Mutating a minibinder against a Clostridioides oxidoreductase

The starting design was a 63-residue minibinder with three helices, and its target was an NAD(P)-dependent oxidoreductase from Clostridioides, possibly just one domain of it. All structures and binding outcomes described here were computed, not measured.

Target sequence: MINIHQSNCLVLGYGRCAQILAKKLYALDANVCVGARNNDARSTANAFGYSSISLSQLDEKLLQFDYIFNTIPECILTKERLEKVSQEVTIIDIASSPGGVDYSVVKEAGINATLCLGLPGKYSPKTSGEILVNAIENIINERRD

Starting design: MSDEEFDLDAFRALVALYVAYEEGPDDDPEEILRELEDLFEEGFDTDDPLVRRARRIFRRALR

Predicted starting complex, target first:
């Protein structure tokens, strides 16, 4: 396991959440790569100093990443793709429930992948914020016990 | 209103950074906390009680 500093970080998607995350990872001195379907998104990511790949390139590129952050709300890290990641990878899935990783195979494959705050999109932003803050507080309190 | 001011996208990014810190060895907690605090101040209404609560939770966790 490698820390964020100088690690190879893939951010899947380039919506607002992904853009904020990429900026913060870059500020932490990570090597940031954005994986996005849209040419305009990849061009914008490149303009900020990040590398970029198309989603069709994932199969050949996944092995190089130490961290994979997913914001795409569909199963993009399929069983087949999970076979191509590094065994040392940390996958952090922040997409809406059920997330973007095939969790049915994660445990038996021994892959470190977590669905963080998989909140359905049916709530107002304020209600969703309250649910998320409560969820994080519970997770932190359980770890400290 | 306050619902329009709670930035779910920014909060999800905050959580992602925190989880990555928890998973990584030897990460500098002060550097992570600085980035989280910057995001709270840039992207949130810092007078909102929910935001104040979230900031306290992360400050405690990163200490």
């Amino acid at each position: 396991m490698i820390n964020i500093h100088q690690s190879n970080c893939l951010v899947l998607g380039y919506g607002r959440c992904a853009q904020i995350l990429a900026k913060k990872l870059y500020a932490l001195d990570a090597n940031v790569c954005v994986g996005a379907r849209n040419n305009d998104a990849r061009s914008t990511a490149n303009a900020f100093g990040y590398s970029s790949i198309s989603l069709s390139q994932l199969d050949e590129k996944l092995l190089q990443f130490d961290y994979i952050f997913n914001t795409i709300p569909e199963c993009i890290l399929t069983k087949e793709r999970l076979e191509k990641v590094s065994q040392e990878v940390t996958i952090i899935d922040i997409a809406s429930s059920p997330g973007g990783v095939d969790y049915s195979v994660v445990k038996e494959a021994g892959i470190n992948a977590t669905l963080c705050l998989g909140l359905p999109g049916k709530y107002s932003p304020k209600t969703s914020g309250e649910i998320l803050v409560n969820a994080i507080e519970n997770i932190i309190n359980e770890r400290r016990d | 209103m306050s619902d329009e001011e709670f930035d779910l996208d920014a909060f999800r990014a905050l959580v992602a950074l925190y989880v990555a810190y928890e998973e990584g060895p030897d990460d500098d907690p002060e550097e992570i906390l600085r980035e989280l605090e910057d995001l709270f101040e840039e992207g949130f209404d810092t007078d909102d009680p929910l935001v104040r609560r979230a900031r306290r939770i992360f400050r405690r966790a990163l200490r």

The binder's first helix lay along a hydrophobic surface, setting Ala13, Ala16, Leu17, Val19 and Ala20 against target Ile20, Leu21, Leu25, Phe69, Ile92 and Ile94. Its second helix covered target Lys24 and Leu28, and its third followed the target helix running from Gly129 to Arg144. Salt bridges joined binder Asp7, Glu22 and Glu35 to target Arg16, Arg143 and Lys24, respectively. Each trial mutated the best design so far, called the parent, and was compared with it. All mutations were in the binder.

Trial 1. Tyrosine 21, in the first helix, was mutated to glutamate. The tyrosine had only grazed target Ile4. The complex bearing Glu21 was predicted to be far looser than the parent's, and the mutation was dropped. No reliable binding arrangement emerged, so there were no new contacts to read. The ring may have supported the binder's own fold, or a charge may have been costly so near a hydrophobic surface.

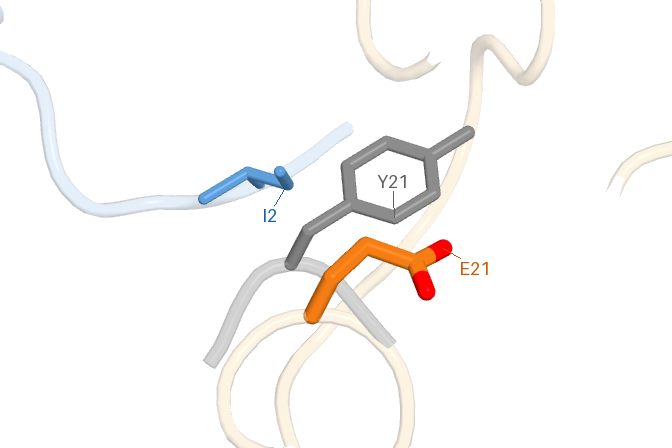
Tyrosine 21 to glutamate beside target Ile2, with the old side chain in gray, the new one in orange and the target in blue. Here and below, any dashes link polar atoms that lie close in one sampled model; the text counts only contacts that most of the models share.

Trial 2. Glutamate 23, at the end of the first helix, went to serine, and aspartate 27, in the following loop, to histidine. Glu23 had rested on target Thr90 and hydrogen-bonded to target Asn112, while Asp27 had brushed target Asn3. Variant and parent were predicted to bind about equally, so the parent stayed. Ser23 hardly reached the glutamate's partners, whereas His27 settled against target Asn3. A small loss and a small gain may have cancelled, or neither mattered much.

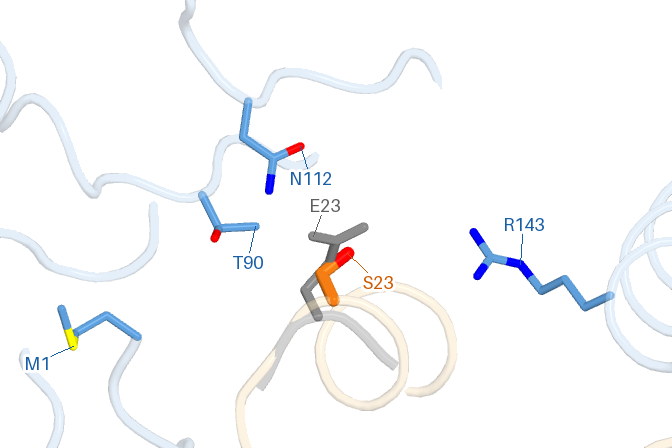
Glutamate 23 to serine, with target Met1, Thr90, Asn112 and Arg143.

Trial 3. Tyrosine 18, which leaned from the first helix onto target Ile140, was mutated to phenylalanine. Against the parent, Phe18 roughly tied on predicted binding and was not kept. Its ring met the same isoleucine, which suggested that the ring made the contact and the hydroxyl added little.

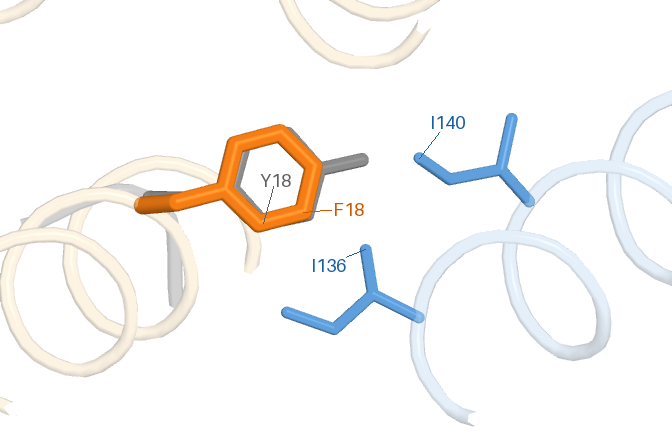
Tyrosine 18 to phenylalanine, with target Ile136 and Ile140.

Trial 4. The mutations were aspartate 7 to threonine, aspartate 9 to asparagine, valine 15 to alanine and alanine 61 to valine. Asp7, on a short strand, had paired with target Arg16. In the first helix, Asp9 had touched target Arg16 and Cys17, and Val15 target Leu117; in the third, Ala61 had met target Ile140. The resulting complex was predicted to be much looser, and the parent remained. The variant could not be placed with confidence. Removing both negative charges beside the arginine was a plausible cause, but the two changes in hydrophobic size could also have contributed.

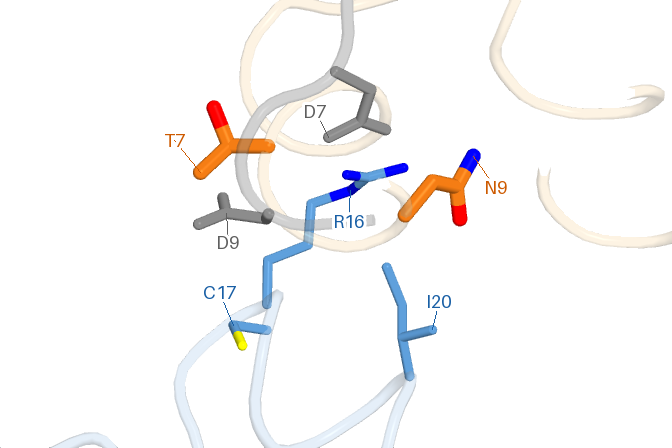
Aspartate 7 to threonine and aspartate 9 to asparagine, overlaid on the parent's pose, with target Arg16, Cys17 and Ile20.

Trial 5. Isoleucine 57, which lay against target Glu137 from the third helix, was mutated to methionine. The variant was predicted to bind far more weakly than the parent and was set aside. It had no dependable position on the target, so contacts could not explain the loss. Methionine's longer, more flexible chain may have fitted poorly where a compact, branched one had sat.

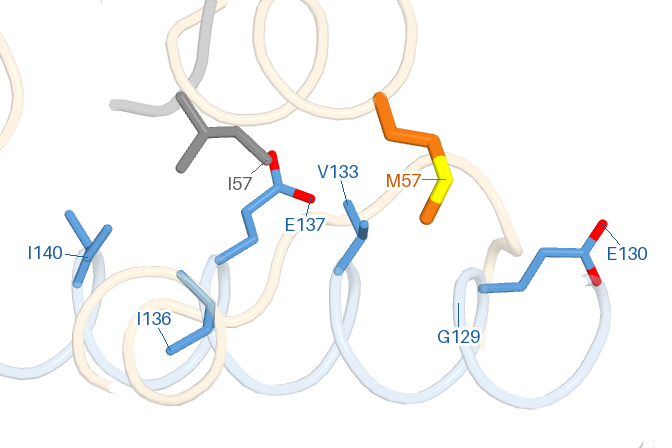
Isoleucine 57 to methionine, overlaid on the parent's pose, with target residues including Val133, Ile136, Glu137 and Ile140.

Trial 6. Leucine 17 was mutated to asparagine. From the middle of the first helix, the leucine had nestled among target Leu21, Lys24 and Leu25. Asn17 lost heavily to the parent on predicted binding and was discarded. No convincing complex was found. An amide among leucines would give up hydrogen bonds to water with little in return, which probably compounded the loss of hydrophobic packing.

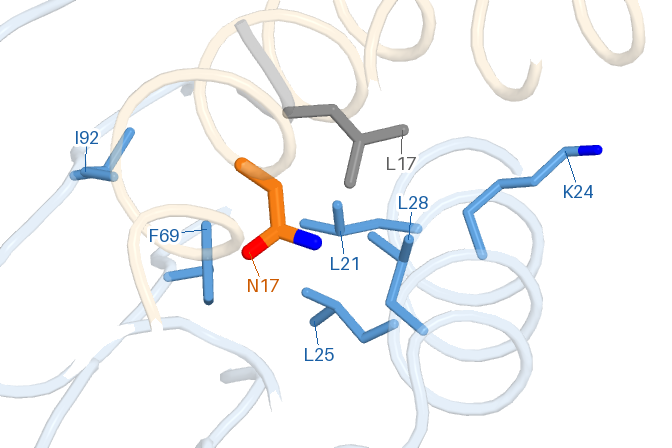
Leucine 17 to asparagine, overlaid on the parent's pose, with target residues including Leu21, Lys24, Leu25 and Phe69.

Trial 7. Tyrosine 21 went to arginine, and glutamate 31, in the second helix, to isoleucine. Tyr21 had skimmed target Ile4, and Glu31 had rested on target Leu28. The modelled complex was far looser than the parent's, and neither mutation was kept. Its geometry was too uncertain to interpret. Both variants with a charge in place of Tyr21 had fared badly, hinting that the ring mattered, although an effect of Ile31 could not be excluded.

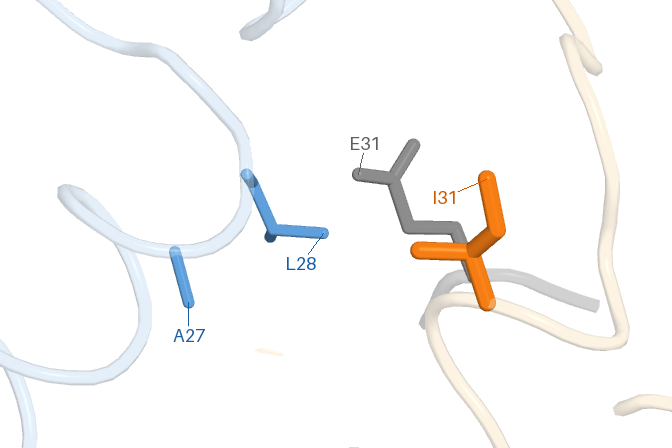
Glutamate 31 to isoleucine, with target Ala27 and Leu28.

Trial 8. This trial combined aspartate 3 to glutamate, alanine 10 to glycine, isoleucine 57 to leucine and arginine 60 to glutamate. Asp3, in the opening loop, had touched target Lys126, and Ala10 had grazed target Arg16 and Ile20. Ile57 had met target Glu137, while Arg60 sat near the like charge of target Arg144. The variant was predicted to bind more weakly, so the parent stood. Glu60 formed a salt bridge with target Arg144, and Leu57 reached target Ile140 as well as Glu137. However, Glu3 left target Lys126, and binder Pro25 and Ala54 lost their packing against target Ile2 and Val133, respectively. Those losses, or a glycine loosening the first helix, may have outweighed the gains.

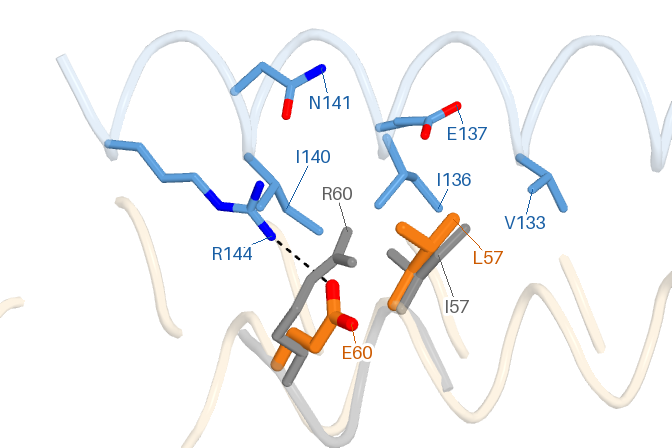
Isoleucine 57 to leucine and arginine 60 to glutamate, with target residues including Glu137, Ile140 and Arg144.

Trial 9. Glutamate 4 went to proline and glutamate 23 to arginine. Glu4, in the opening loop, had made no lasting contact, whereas Glu23 had engaged target Thr90 and Asn112. The pair won on predicted binding, and this variant became the parent. Pro4 stayed clear of the target, and Arg23 made a backbone hydrogen bond with target Asn112. Along the first helix, Asp9 gained a salt bridge to target Arg16, Val19 met target Thr114, and Ala20 met target Ile92. The whole helix seemed better seated, though this trial alone could not credit either mutation.

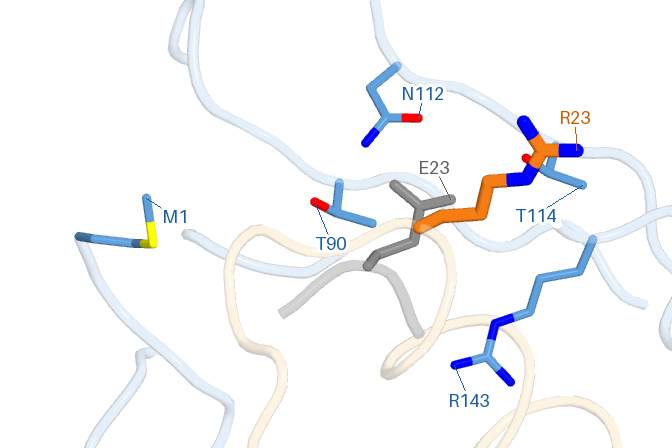
Glutamate 23 to arginine, with target Met1, Thr90, Asn112, Thr114 and Arg143.

Trial 10. Aspartate 7, the strand residue salt-bridged to target Arg16, was mutated to tyrosine. The complex bearing Tyr7 was predicted to be far looser, and the parent was retained. The tyrosine found no steady partner, binder Phe6 shifted from target Gly129 to Arg16, and binder Val19 left target Thr114. This single mutation suggested that the charge pair anchored the binder's strand, consistent with trial 4.

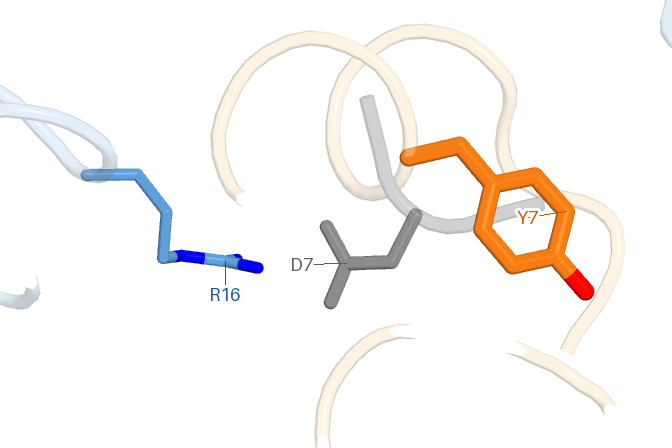
Aspartate 7 to tyrosine, with target Arg16.

Trial 11. Arginine 23, which had the backbone hydrogen bond with target Asn112, was mutated to serine. Compared with the parent, the variant was expected to bind more weakly, so Arg23 stayed. Ser23 only brushed target Met1, Tyr67, Thr90 and Asn112. Binder Ala20 and Asp27 gained contacts near the target's amino terminus, but Asp9 lost its bridge to target Arg16, and Tyr18 and Val19 slipped off target Ile136 and Thr114, respectively. Serine can make the same backbone bonds, so the arginine side chain probably helped by influencing how the helix sat.

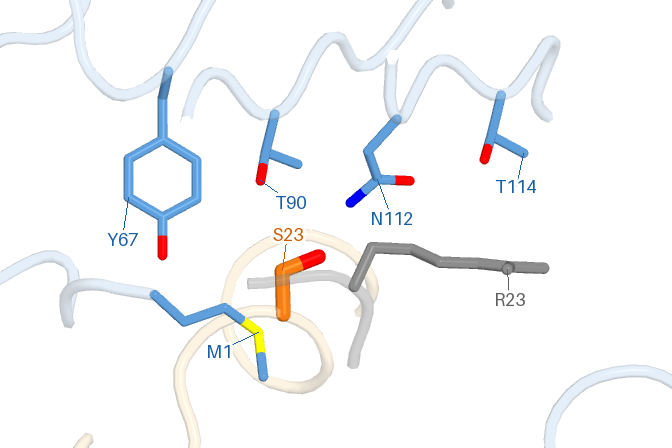
Arginine 23 to serine, with target Met1, Tyr67, Thr90, Asn112 and Thr114.

Trial 12. Glutamate 22, which lay against target Arg143 late in the first helix, was mutated to serine. Ser22 lost to the parent by a wide margin on predicted binding and was dropped. It scarcely reached the arginine. Binder Asp26 and Ala54 also lost contact with target Asn3 and Val133, respectively, although Phe6 picked up target Pro125. Both length and negative charge probably suited glutamate to this position.

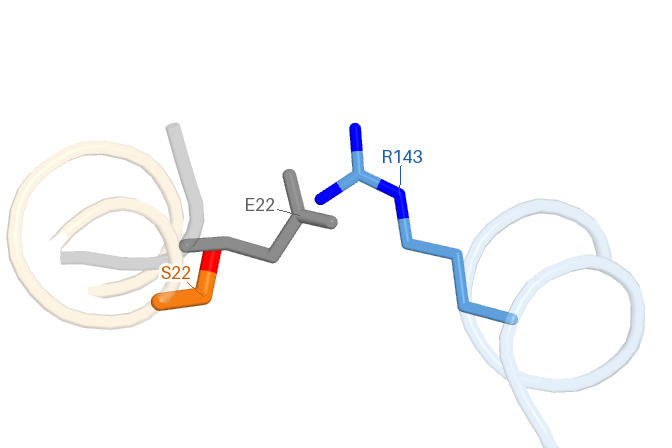
Glutamate 22 to serine, with target Arg143.

Trial 13. The mutations were phenylalanine 6 to leucine, alanine 13 to valine, glutamate 42 to arginine and leucine 50 to isoleucine. Phe6 had covered target Gly129, Ala13 had faced target Ile20 and Leu21, and Glu42, in the second helix, had just reached target Lys24. Leu50, in the third, had lain across target Lys126, Gly129, Glu130 and Val133. The complex was predicted to be much looser than the parent's, and the set was rejected. Without a trustworthy structure, no single cause could be identified. Leu6 and Ile50 may have fitted poorly over the target's glycine, or Arg42 may have repelled its lysine.

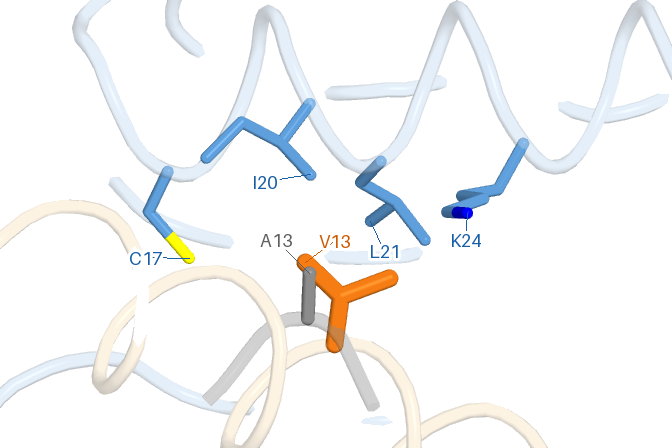
Alanine 13 to valine, with target Cys17, Ile20, Leu21 and Lys24.

Trial 14. Alanine 13 to valine was now combined with methionine 1 to proline and, in the second helix, glutamate 35 to valine and glycine 43 to glutamine. Met1 and Gly43 had lacked steady contacts, and Ala13 had touched target Ile20 and Leu21. Glu35 had lain on target Lys24 and Leu28, forming a salt bridge with the lysine. The variant was predicted to bind more tightly and became the parent. Pro1 remained free, Val13 additionally reached target Cys17, and Gln43 hydrogen-bonded to target Arg16. Val35 kept the packing while binder Glu42 took over the salt bridge. Binder Ala16 and Leu39 lost touch with target Leu21 and Ile20, respectively. The new contacts plausibly outweighed those losses, though no mutation was isolated. Val13 was evidently tolerable, making it unlikely to be the sole cause of the result in trial 13.

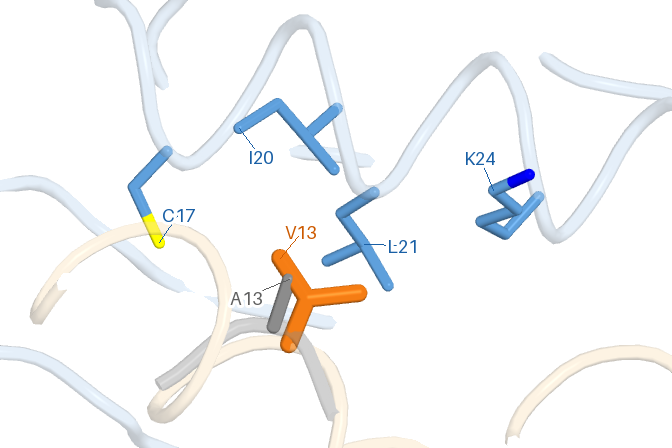
Alanine 13 to valine, shown among target Cys17, Ile20, Leu21 and Lys24.

Trial 15. Glutamate 31, by now only skimming target Leu28, was mutated to arginine. Arg31 beat the parent on predicted binding and was carried forward. It lay against target His5 and Leu28 and hydrogen-bonded to that leucine's backbone. Arginine probably suited the site because its long stem could cover nonpolar surface while its tip donated a hydrogen bond to a carbonyl, which a charged glutamate cannot do.

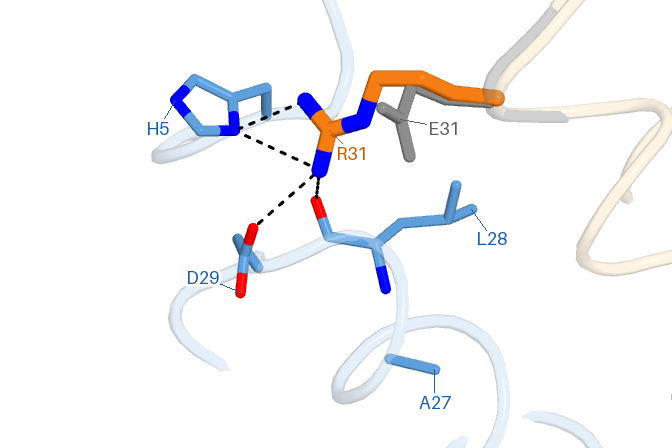
Glutamate 31 to arginine, with target His5, Ala27, Leu28 and Asp29.

Trial 16. The mutations were proline 4 to glutamate, aspartate 26 to asparagine, aspartate 27 to glutamate and valine 35 to glutamate. Pro4 had made no steady contact, and Val35 had covered target Lys24 and Leu28. In the loop after the first helix, Asp26 had grazed target Asn3, while Asp27 rested on it and hydrogen-bonded to the backbone of target Ile4. The complex was predicted to be looser, so the parent was kept. Glu4 stayed free and Asn26 made only light contact. Glu35 regained its bridge to target Lys24, but Glu27 lacked the backbone bond. Binder Leu17 lost target Leu21, although Arg12 and Leu39 gained packing elsewhere. The longer side chain at position 27 may have disturbed the loop's fit, but the effects could not be separated.

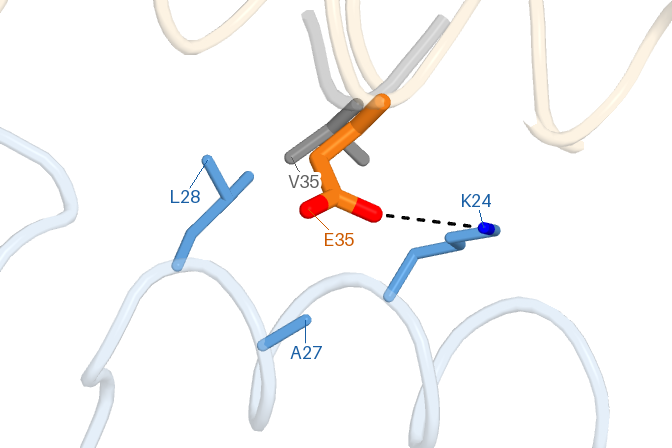
Valine 35 to glutamate, with target Lys24, Ala27 and Leu28.

The best design came from trial 15 and was predicted to bind far better than the start, with a confidently modelled interface. It carried the new residues Pro1, Pro4, Val13, Arg23, Arg31, Val35 and Gln43.

Final design: PSDPEFDLDAFRVLVALYVAYERGPDDDPERILRVLEDLFEEQFDTDDPLVRRARRIFRRALR

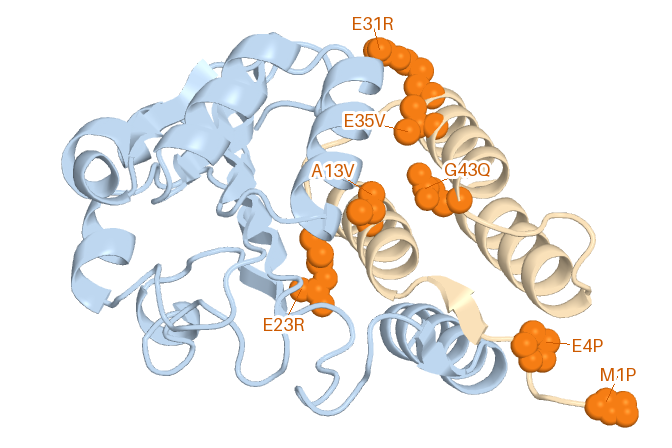
The final complex, with the target in pale blue, the binder in pale orange and side chains that differ from the start as orange spheres.

The predictions favored a binder with a hydrophobic face on its first helix. Small side chains at positions 13, 16, 19 and 20 and a leucine at 17 covered the surface around target Leu21, Leu25, Phe69 and Ile92, and either tyrosine or phenylalanine served at 18. Binder Phe6, Leu50, Ile57 and Phe58 extended the packing along the target helix beginning near Gly129. Around this core, the predictions favored acids at binder positions 7 and 22, facing target Arg16 and Arg143, and arginines at 23 and 31, near target Asn112 and Leu28. Binder Asp9, Glu42 and Gln43 added polar contacts, though none was tested alone.

The predictions disfavored removing the acids at 7 and 22, putting a polar amide in place of Leu17, replacing Tyr21 with a charge, and exchanging Ile57 for methionine. An added salt bridge was not enough to improve predicted binding in variants that also gave up packing or a backbone hydrogen bond elsewhere.